# Designing a minibinder for a nuclear transport factor 2 family protein

The target was a nuclear transport factor 2 family protein from Flavobacteriales.

Target sequence: MANNTLELFYTHLKNLDAEALIELYHPDALFEDPAFGRLKGERIKNMWRMLLDPTNNSQLSISYSNVICDGITGTASWEANYIFTVTGRKICNKITSTFELKDGLIIKHDDKFELYKWAKQALGLTGYLVGWTKFFQQNLQGKTHYKLDKFEEKLNG

Starting binder: DLKAIIRFLIKRIEKVAKKLEEMKEKKKQSDDDDDDDDDDEFLAKMEYVALLRALSIAIYLLKKSQ

All structures and binding outcomes described here were computed, and none was measured in an experiment.

## The binder's second helix and acidic stretch

The first mutant, D38E+K45A+E47Q+A50F, had much weaker predicted binding than the starting design, which remained the baseline. Binder Ala50 had rested against target Thr126 and Leu129, and the larger Phe50 also reached target Leu125. Binder Glu38 kept the salt bridge to target Lys143, Ala45 packed against target Phe135, and Gln47 still only grazed target Thr126. Further along the helix, binder Leu43 lost its contact with target Thr87. The phenyl ring may have disturbed how the helix sat, though the combined mutations left the cause uncertain.

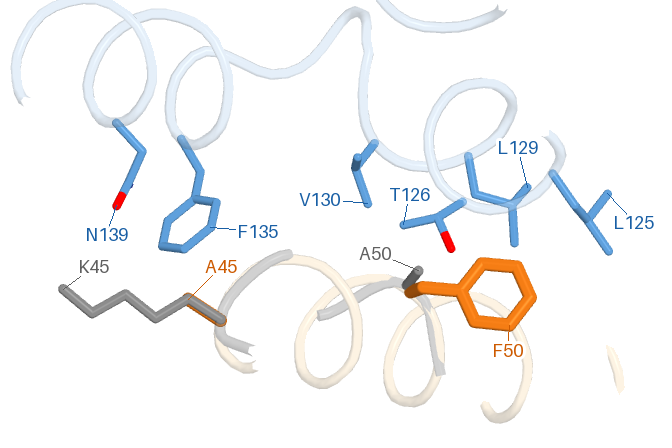
A50F and K45A near target Thr126, Leu129 and Phe135, with old side chains gray, new ones orange and target residues blue. Dashes in these pictures mark polar contacts in a single prediction; the text follows the consensus of the predictions, so the two can differ.

D34V+D38N+D39T came out far behind in the prediction, with no reliable bound structure. In the baseline, binder Asp38 paired with target Lys143, while Asp39 paired with both Lys143 and Lys147 and touched target Val86. Binder Asp34 was peripheral. Stripping negative charge from a stretch that faced these lysines plausibly removed an electrostatic anchor.

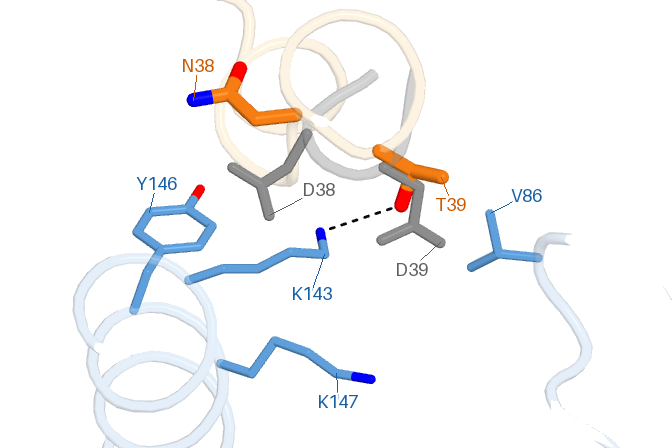
D39T and D38N with target Val86, Lys143, Tyr146 and Lys147.

Predicted binding was also sharply reduced for D33E+E47S+V49I+A50K. This mutant could not be placed confidently, so only the old contacts offered clues. The changes at binder positions 33 and 49 were conservative, and Glu47 had hardly engaged the target. A50K, however, put a long, charged side chain where a methyl group had met target Thr126 and Leu129, making it a reasonable suspect.

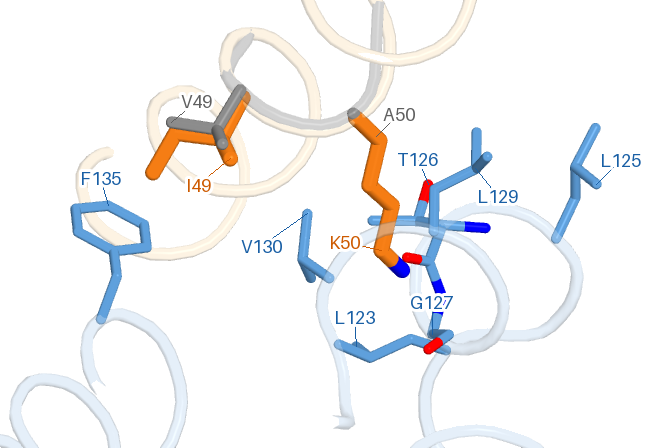
V49I and A50K, laid onto the earlier design's pose, near target Thr126, Leu129, Val130 and Phe135.

D39F+L43M+V49W was predicted to impair binding severely, again without a dependable pose. It removed binder Asp39's charge, altered the Leu43 side chain that lay against target Val86 and Thr87, and put a bulky indole where Val49 had met target Val130 and Phe135. Lost charge pairing and crowding could each have contributed.

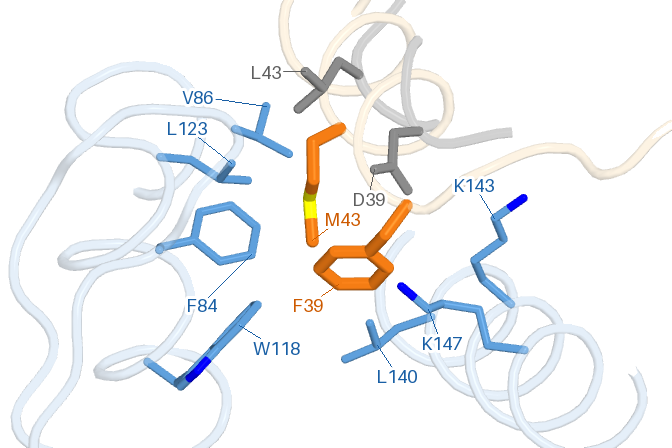
D39F and L43M near target Val86, Lys143 and Lys147.

With D34T+V49I+R53Q, predicted binding was essentially unchanged, and the starting design stayed in place. Binder Ile49 packed against target Val130 and Phe135 just as valine had, and Thr34 remained peripheral. Binder Arg53 had hydrogen-bonded to the backbone of target Leu129 and leaned on Trp132, whereas Gln53 only brushed that region. The arginine's contacts therefore seemed dispensable, and V49I looked an unlikely cause of the earlier drop.

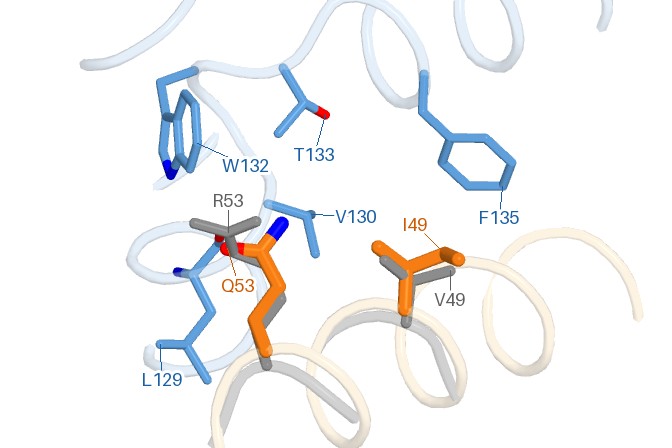
V49I and R53Q with target Leu129, Val130, Trp132 and Phe135.

## Binder position 42 and the target's lysines

D38E+F42W+S56A was predicted to improve binding and became the baseline. Binder Phe42 had packed against target Asn139, Leu140 and Lys143. Trp42 reached further, to target Phe84, Leu123 and Phe136, and hydrogen-bonded to the backbone of Asn139. Binder Lys45 also gained packing against target Phe135 and a hydrogen bond to Asn139. Since Glu38 repeated the old contacts and Ala56 made no steady ones, tryptophan was the likeliest contributor, although it was not tested alone. Its indole offers both a broad nonpolar surface and an NH donor, which suits a greasy pocket with a backbone carbonyl at its edge.

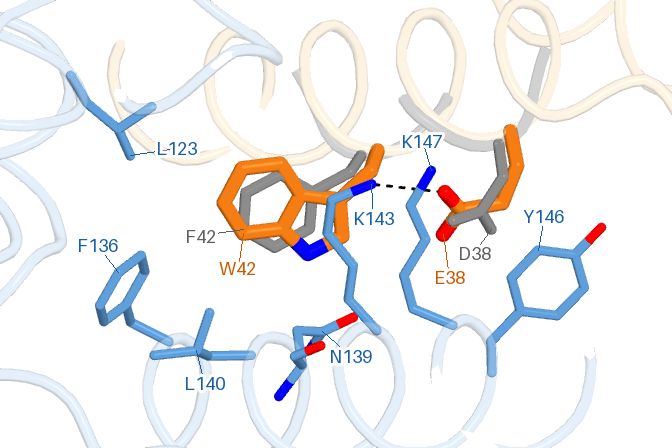
F42W and D38E with target Leu123, Phe136, Asn139, Leu140 and Lys143.

Predicted binding became far weaker with E38D+D39N+W42A, and no convincing complex emerged. E38D merely restored the starting residue. Alanine at binder position 42 would leave the pocket largely empty, however, and Asn39 could not form salt bridges with target Lys143 and Lys147. Either loss might have been enough.

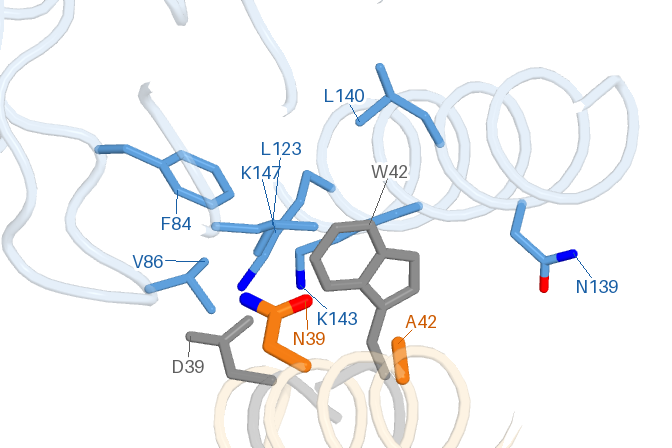
W42A and D39N, laid onto the earlier design's pose, near target Phe84, Leu123, Lys143 and Lys147.

D33Q+D35E+E38N came out about level in the prediction and was not kept. Binder Gln33 gave up the salt bridge that Asp33 had made with target Lys150, and Asn38 replaced a salt bridge to target Lys143 with a hydrogen bond. The binder's Lys45 contacts also disappeared. Meanwhile, binder Glu35 gained a salt bridge to target Lys147, which may have compensated.

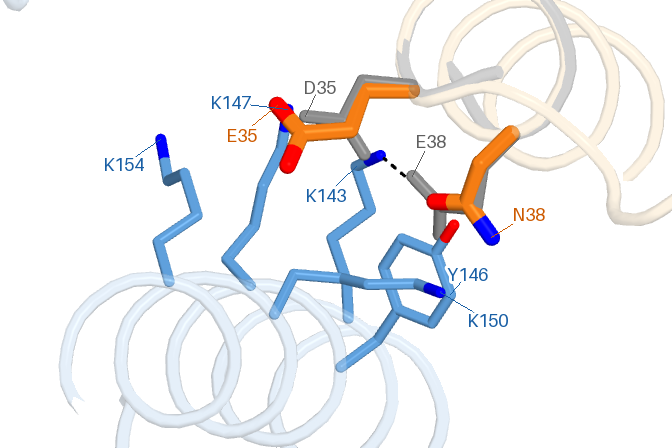
D35E and E38N with target Lys143, Tyr146 and Lys147.

F8E+D33Q+E38H likewise left predicted binding about the same, so the baseline held. Binder position 8 had no steady target contact, Gln33 made a backbone hydrogen bond to target Tyr146, and His38 packed against target Lys143 and Tyr146. Here the salt bridges from positions 33 and 38 went without replacement, suggesting that neither was essential while binder Asp39 and Trp42 remained.

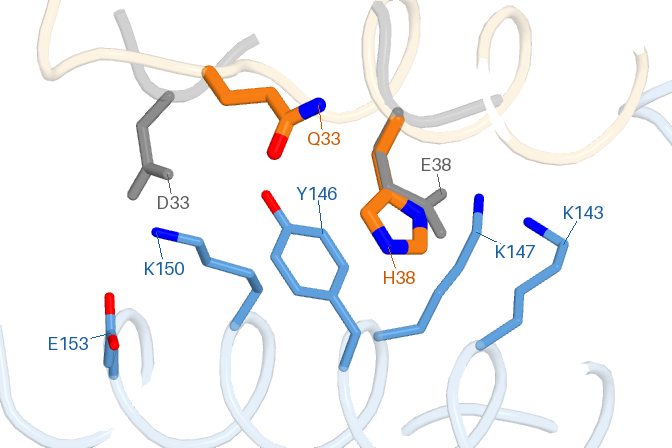
E38H and D33Q with target Lys143, Tyr146 and Lys150.

## The hydrophobic face along the second helix

For D35E+V49G+A50T, predicted binding was greatly reduced. Binder Glu35 made only glancing contacts. Gly49 lost target Val130 and scarcely reached Phe135, while Thr50 met Val130 instead of Thr126 and Leu129. The salt bridge from binder Glu38 and the Lys45 contacts vanished too, suggesting that the helix had shifted. Glycine and threonine both favor helices less than alanine does, which may have added to the cost.

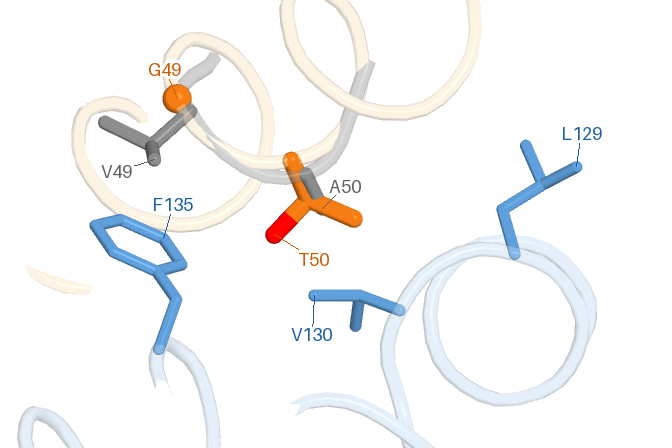
A50T and V49G near target Leu129, Val130 and Phe135, with the old binder laid onto the new pose.

E14K+E47Q+V49A came out ahead in the prediction and was carried forward. Binder Ala49 kept target Phe135 but lost Val130, Gln47 still just grazed target Thr126, and Lys14 made no steady contact. Binder Arg53 gained packing against target Leu129, while Lys45 lost its contacts. These changes did not clearly explain the gain. One possibility is that alanine, unlike glycine, stabilized the helix while preserving a nonpolar contact.

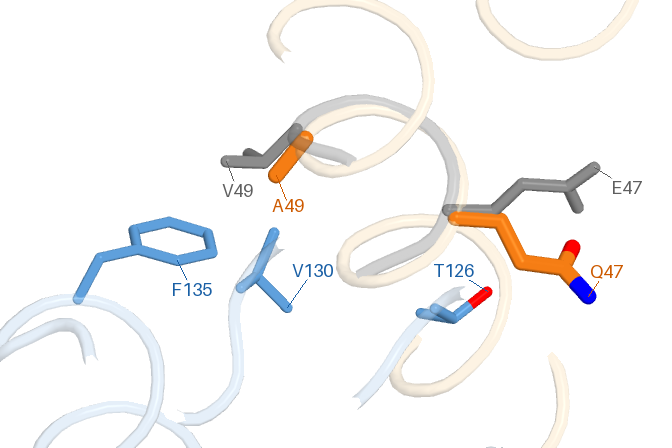
V49A and E47Q with target Thr126, Val130 and Phe135.

D33E+D39G+L43R was predicted to impair binding heavily against this new baseline. Binder Glu33 no longer held target Lys150, and Gly39 lost the salt bridges to target Lys143 and Lys147. Binder Arg43 still packed against target Val86 and Thr87, but brought positive charge to a site leucine had occupied. A regained hydrogen bond from binder Arg53 to the backbone of target Leu129 evidently did not make up the difference. As in the earlier mutants lacking Asp39, its missing charge was a plausible cause.

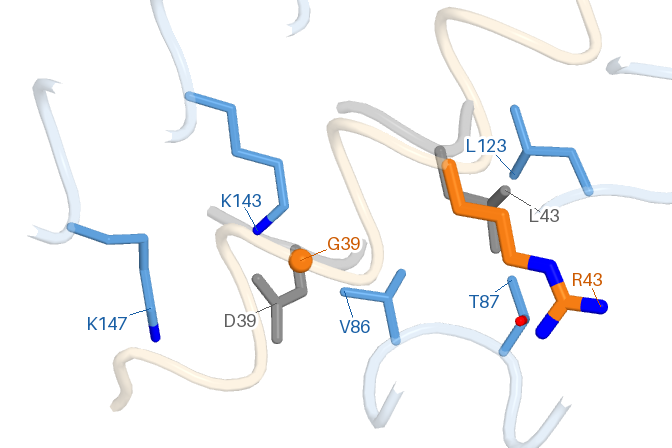
L43R and D39G with target Val86, Thr87, Lys143 and Lys147.

D33E+M46N+A50W+A54L also fell far behind in the prediction. Binder Met46 had nestled among target Leu123, Phe135, Phe136 and Asn139, but the shorter, polar Asn46 retained only Phe136. Binder Trp50 reached target Leu125, as Phe50 had, and Leu54 made no steady contact. Binder Glu33 hydrogen-bonded to target Tyr146, Trp42 picked up target Val86, and Glu38 lost its salt bridge. The added contacts apparently could not offset poorer filling of the methionine site or possible crowding at position 50.

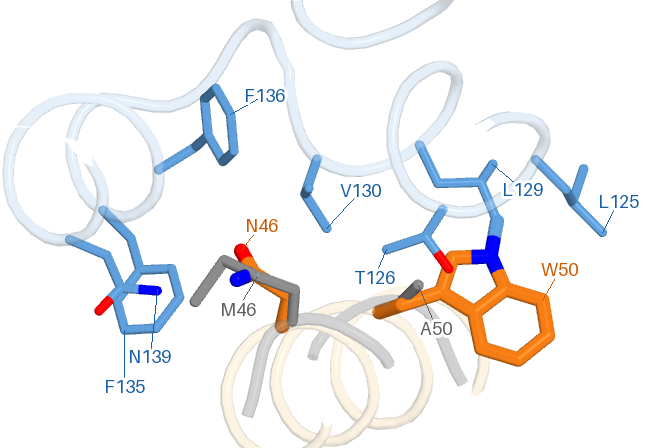
M46N and A50W near target Leu125, Leu129, Phe135 and Phe136.

Much weaker predicted binding followed D34M+W42Y+Q47N, which yielded no trustworthy pose. Binder positions 34 and 47 had been marginal to the interface, so suspicion fell on Tyr42. Size alone could not explain it, because the starting design had bound confidently in the model with the smaller phenylalanine. Tyrosine's hydroxyl may have been poorly accommodated among the pocket's nonpolar side chains.

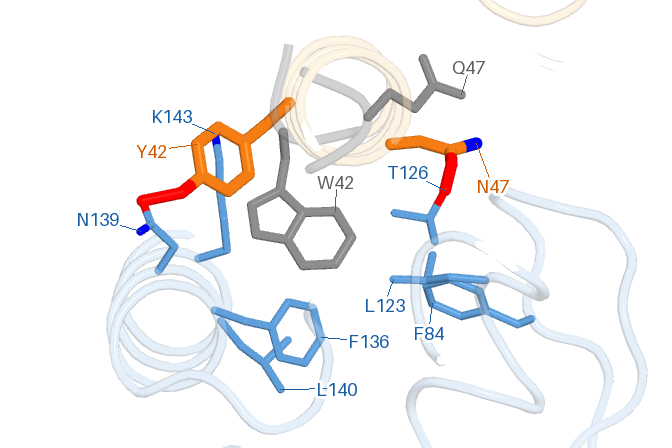
W42Y and Q47N near target Phe84, Leu123, Thr126 and Phe136.

## The rim and the binder's outer surface

Predicted binding was stronger with V16G+D31G+R53I+K63R, which became the baseline. Of the mutated binder positions, only 53 touched the target steadily. Arg53 had packed against target Leu129 and Trp132, whereas Ile53 settled against Leu129 and Val130, a good chemical match for a branched hydrocarbon side chain. Binder Lys45 also recovered its contacts with target Phe135 and Asn139. R53I offered the most direct explanation, but indirect effects of the other mutations could not be excluded.

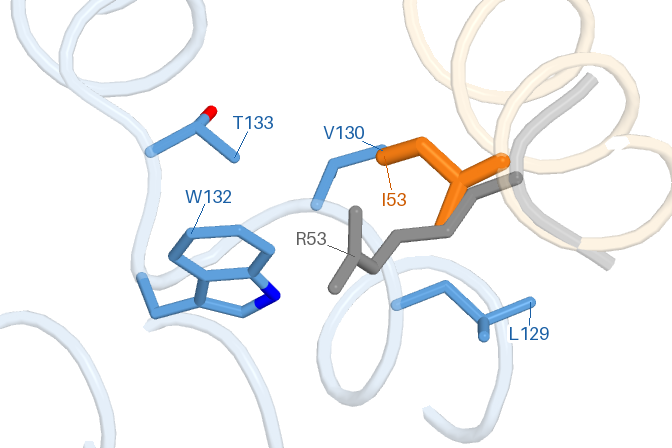
R53I with target Leu129, Val130, Trp132 and Thr133.

R12L+K28E+I59T made no appreciable difference to predicted binding and was not adopted. None of these binder positions had a steady target contact before or after mutation, consistent with the neutral result.

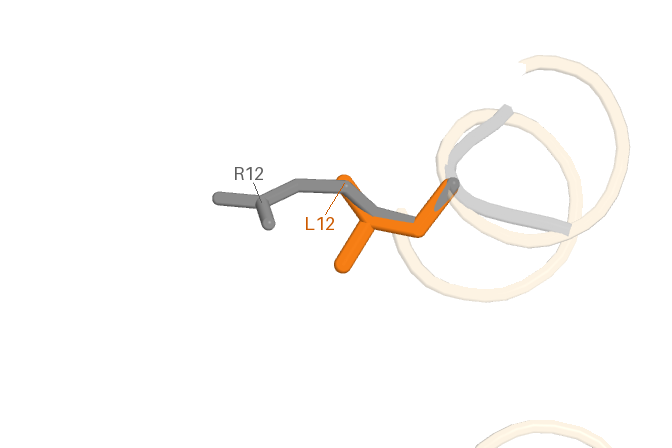
R12L, with no target residue close enough to be drawn.

## What the target wants from a binder

The best design combined D38E+F42W+S56A, E14K+E47Q+V49A and V16G+D31G+R53I+K63R. It had a confidently modelled interface and much stronger predicted binding than the start.

Final binder: DLKAIIRFLIKRIKKGAKKLEEMKEKKKQSGDDDDDDEDDEWLAKMQYAALLIALAIAIYLLRKSQ

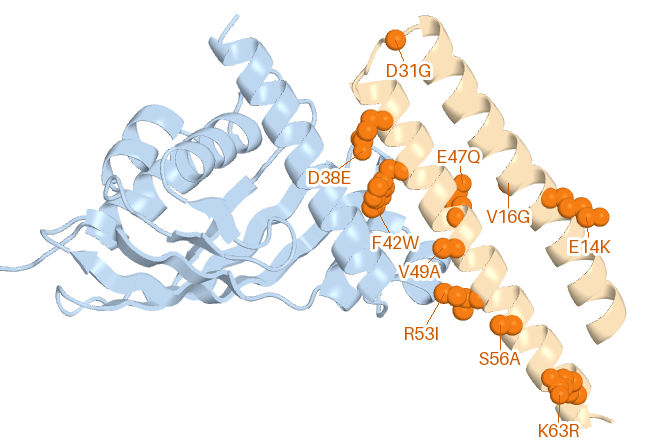
The whole final complex, with the target pale blue, the binder pale orange and side chains that differ from the start shown as orange spheres.

The predictions favored a helix presenting a nonpolar face with an acidic end. At its center, they favored binder Trp42 in the pocket formed by target Phe84, Leu123, Phe136 and Leu140, with Met46 beside it and Leu43 against target Val86 and Thr87. Further along, they favored small side chains at binder positions 49 and 50, followed by a hydrophobic Ile53 against target Leu129 and Val130. At the acidic end, they favored Asp39 facing target Lys143 and Lys147, while binder positions 33 and 38 tolerated neutral polar residues.

Every mutant that replaced binder Asp39, Leu43 or Ala50 had much weaker predicted binding. So did those with alanine or tyrosine at 42, asparagine at 46, or glycine or tryptophan at 49. Because these mutations always came with others, the predictions argue for avoiding them without establishing the cost of any one alone.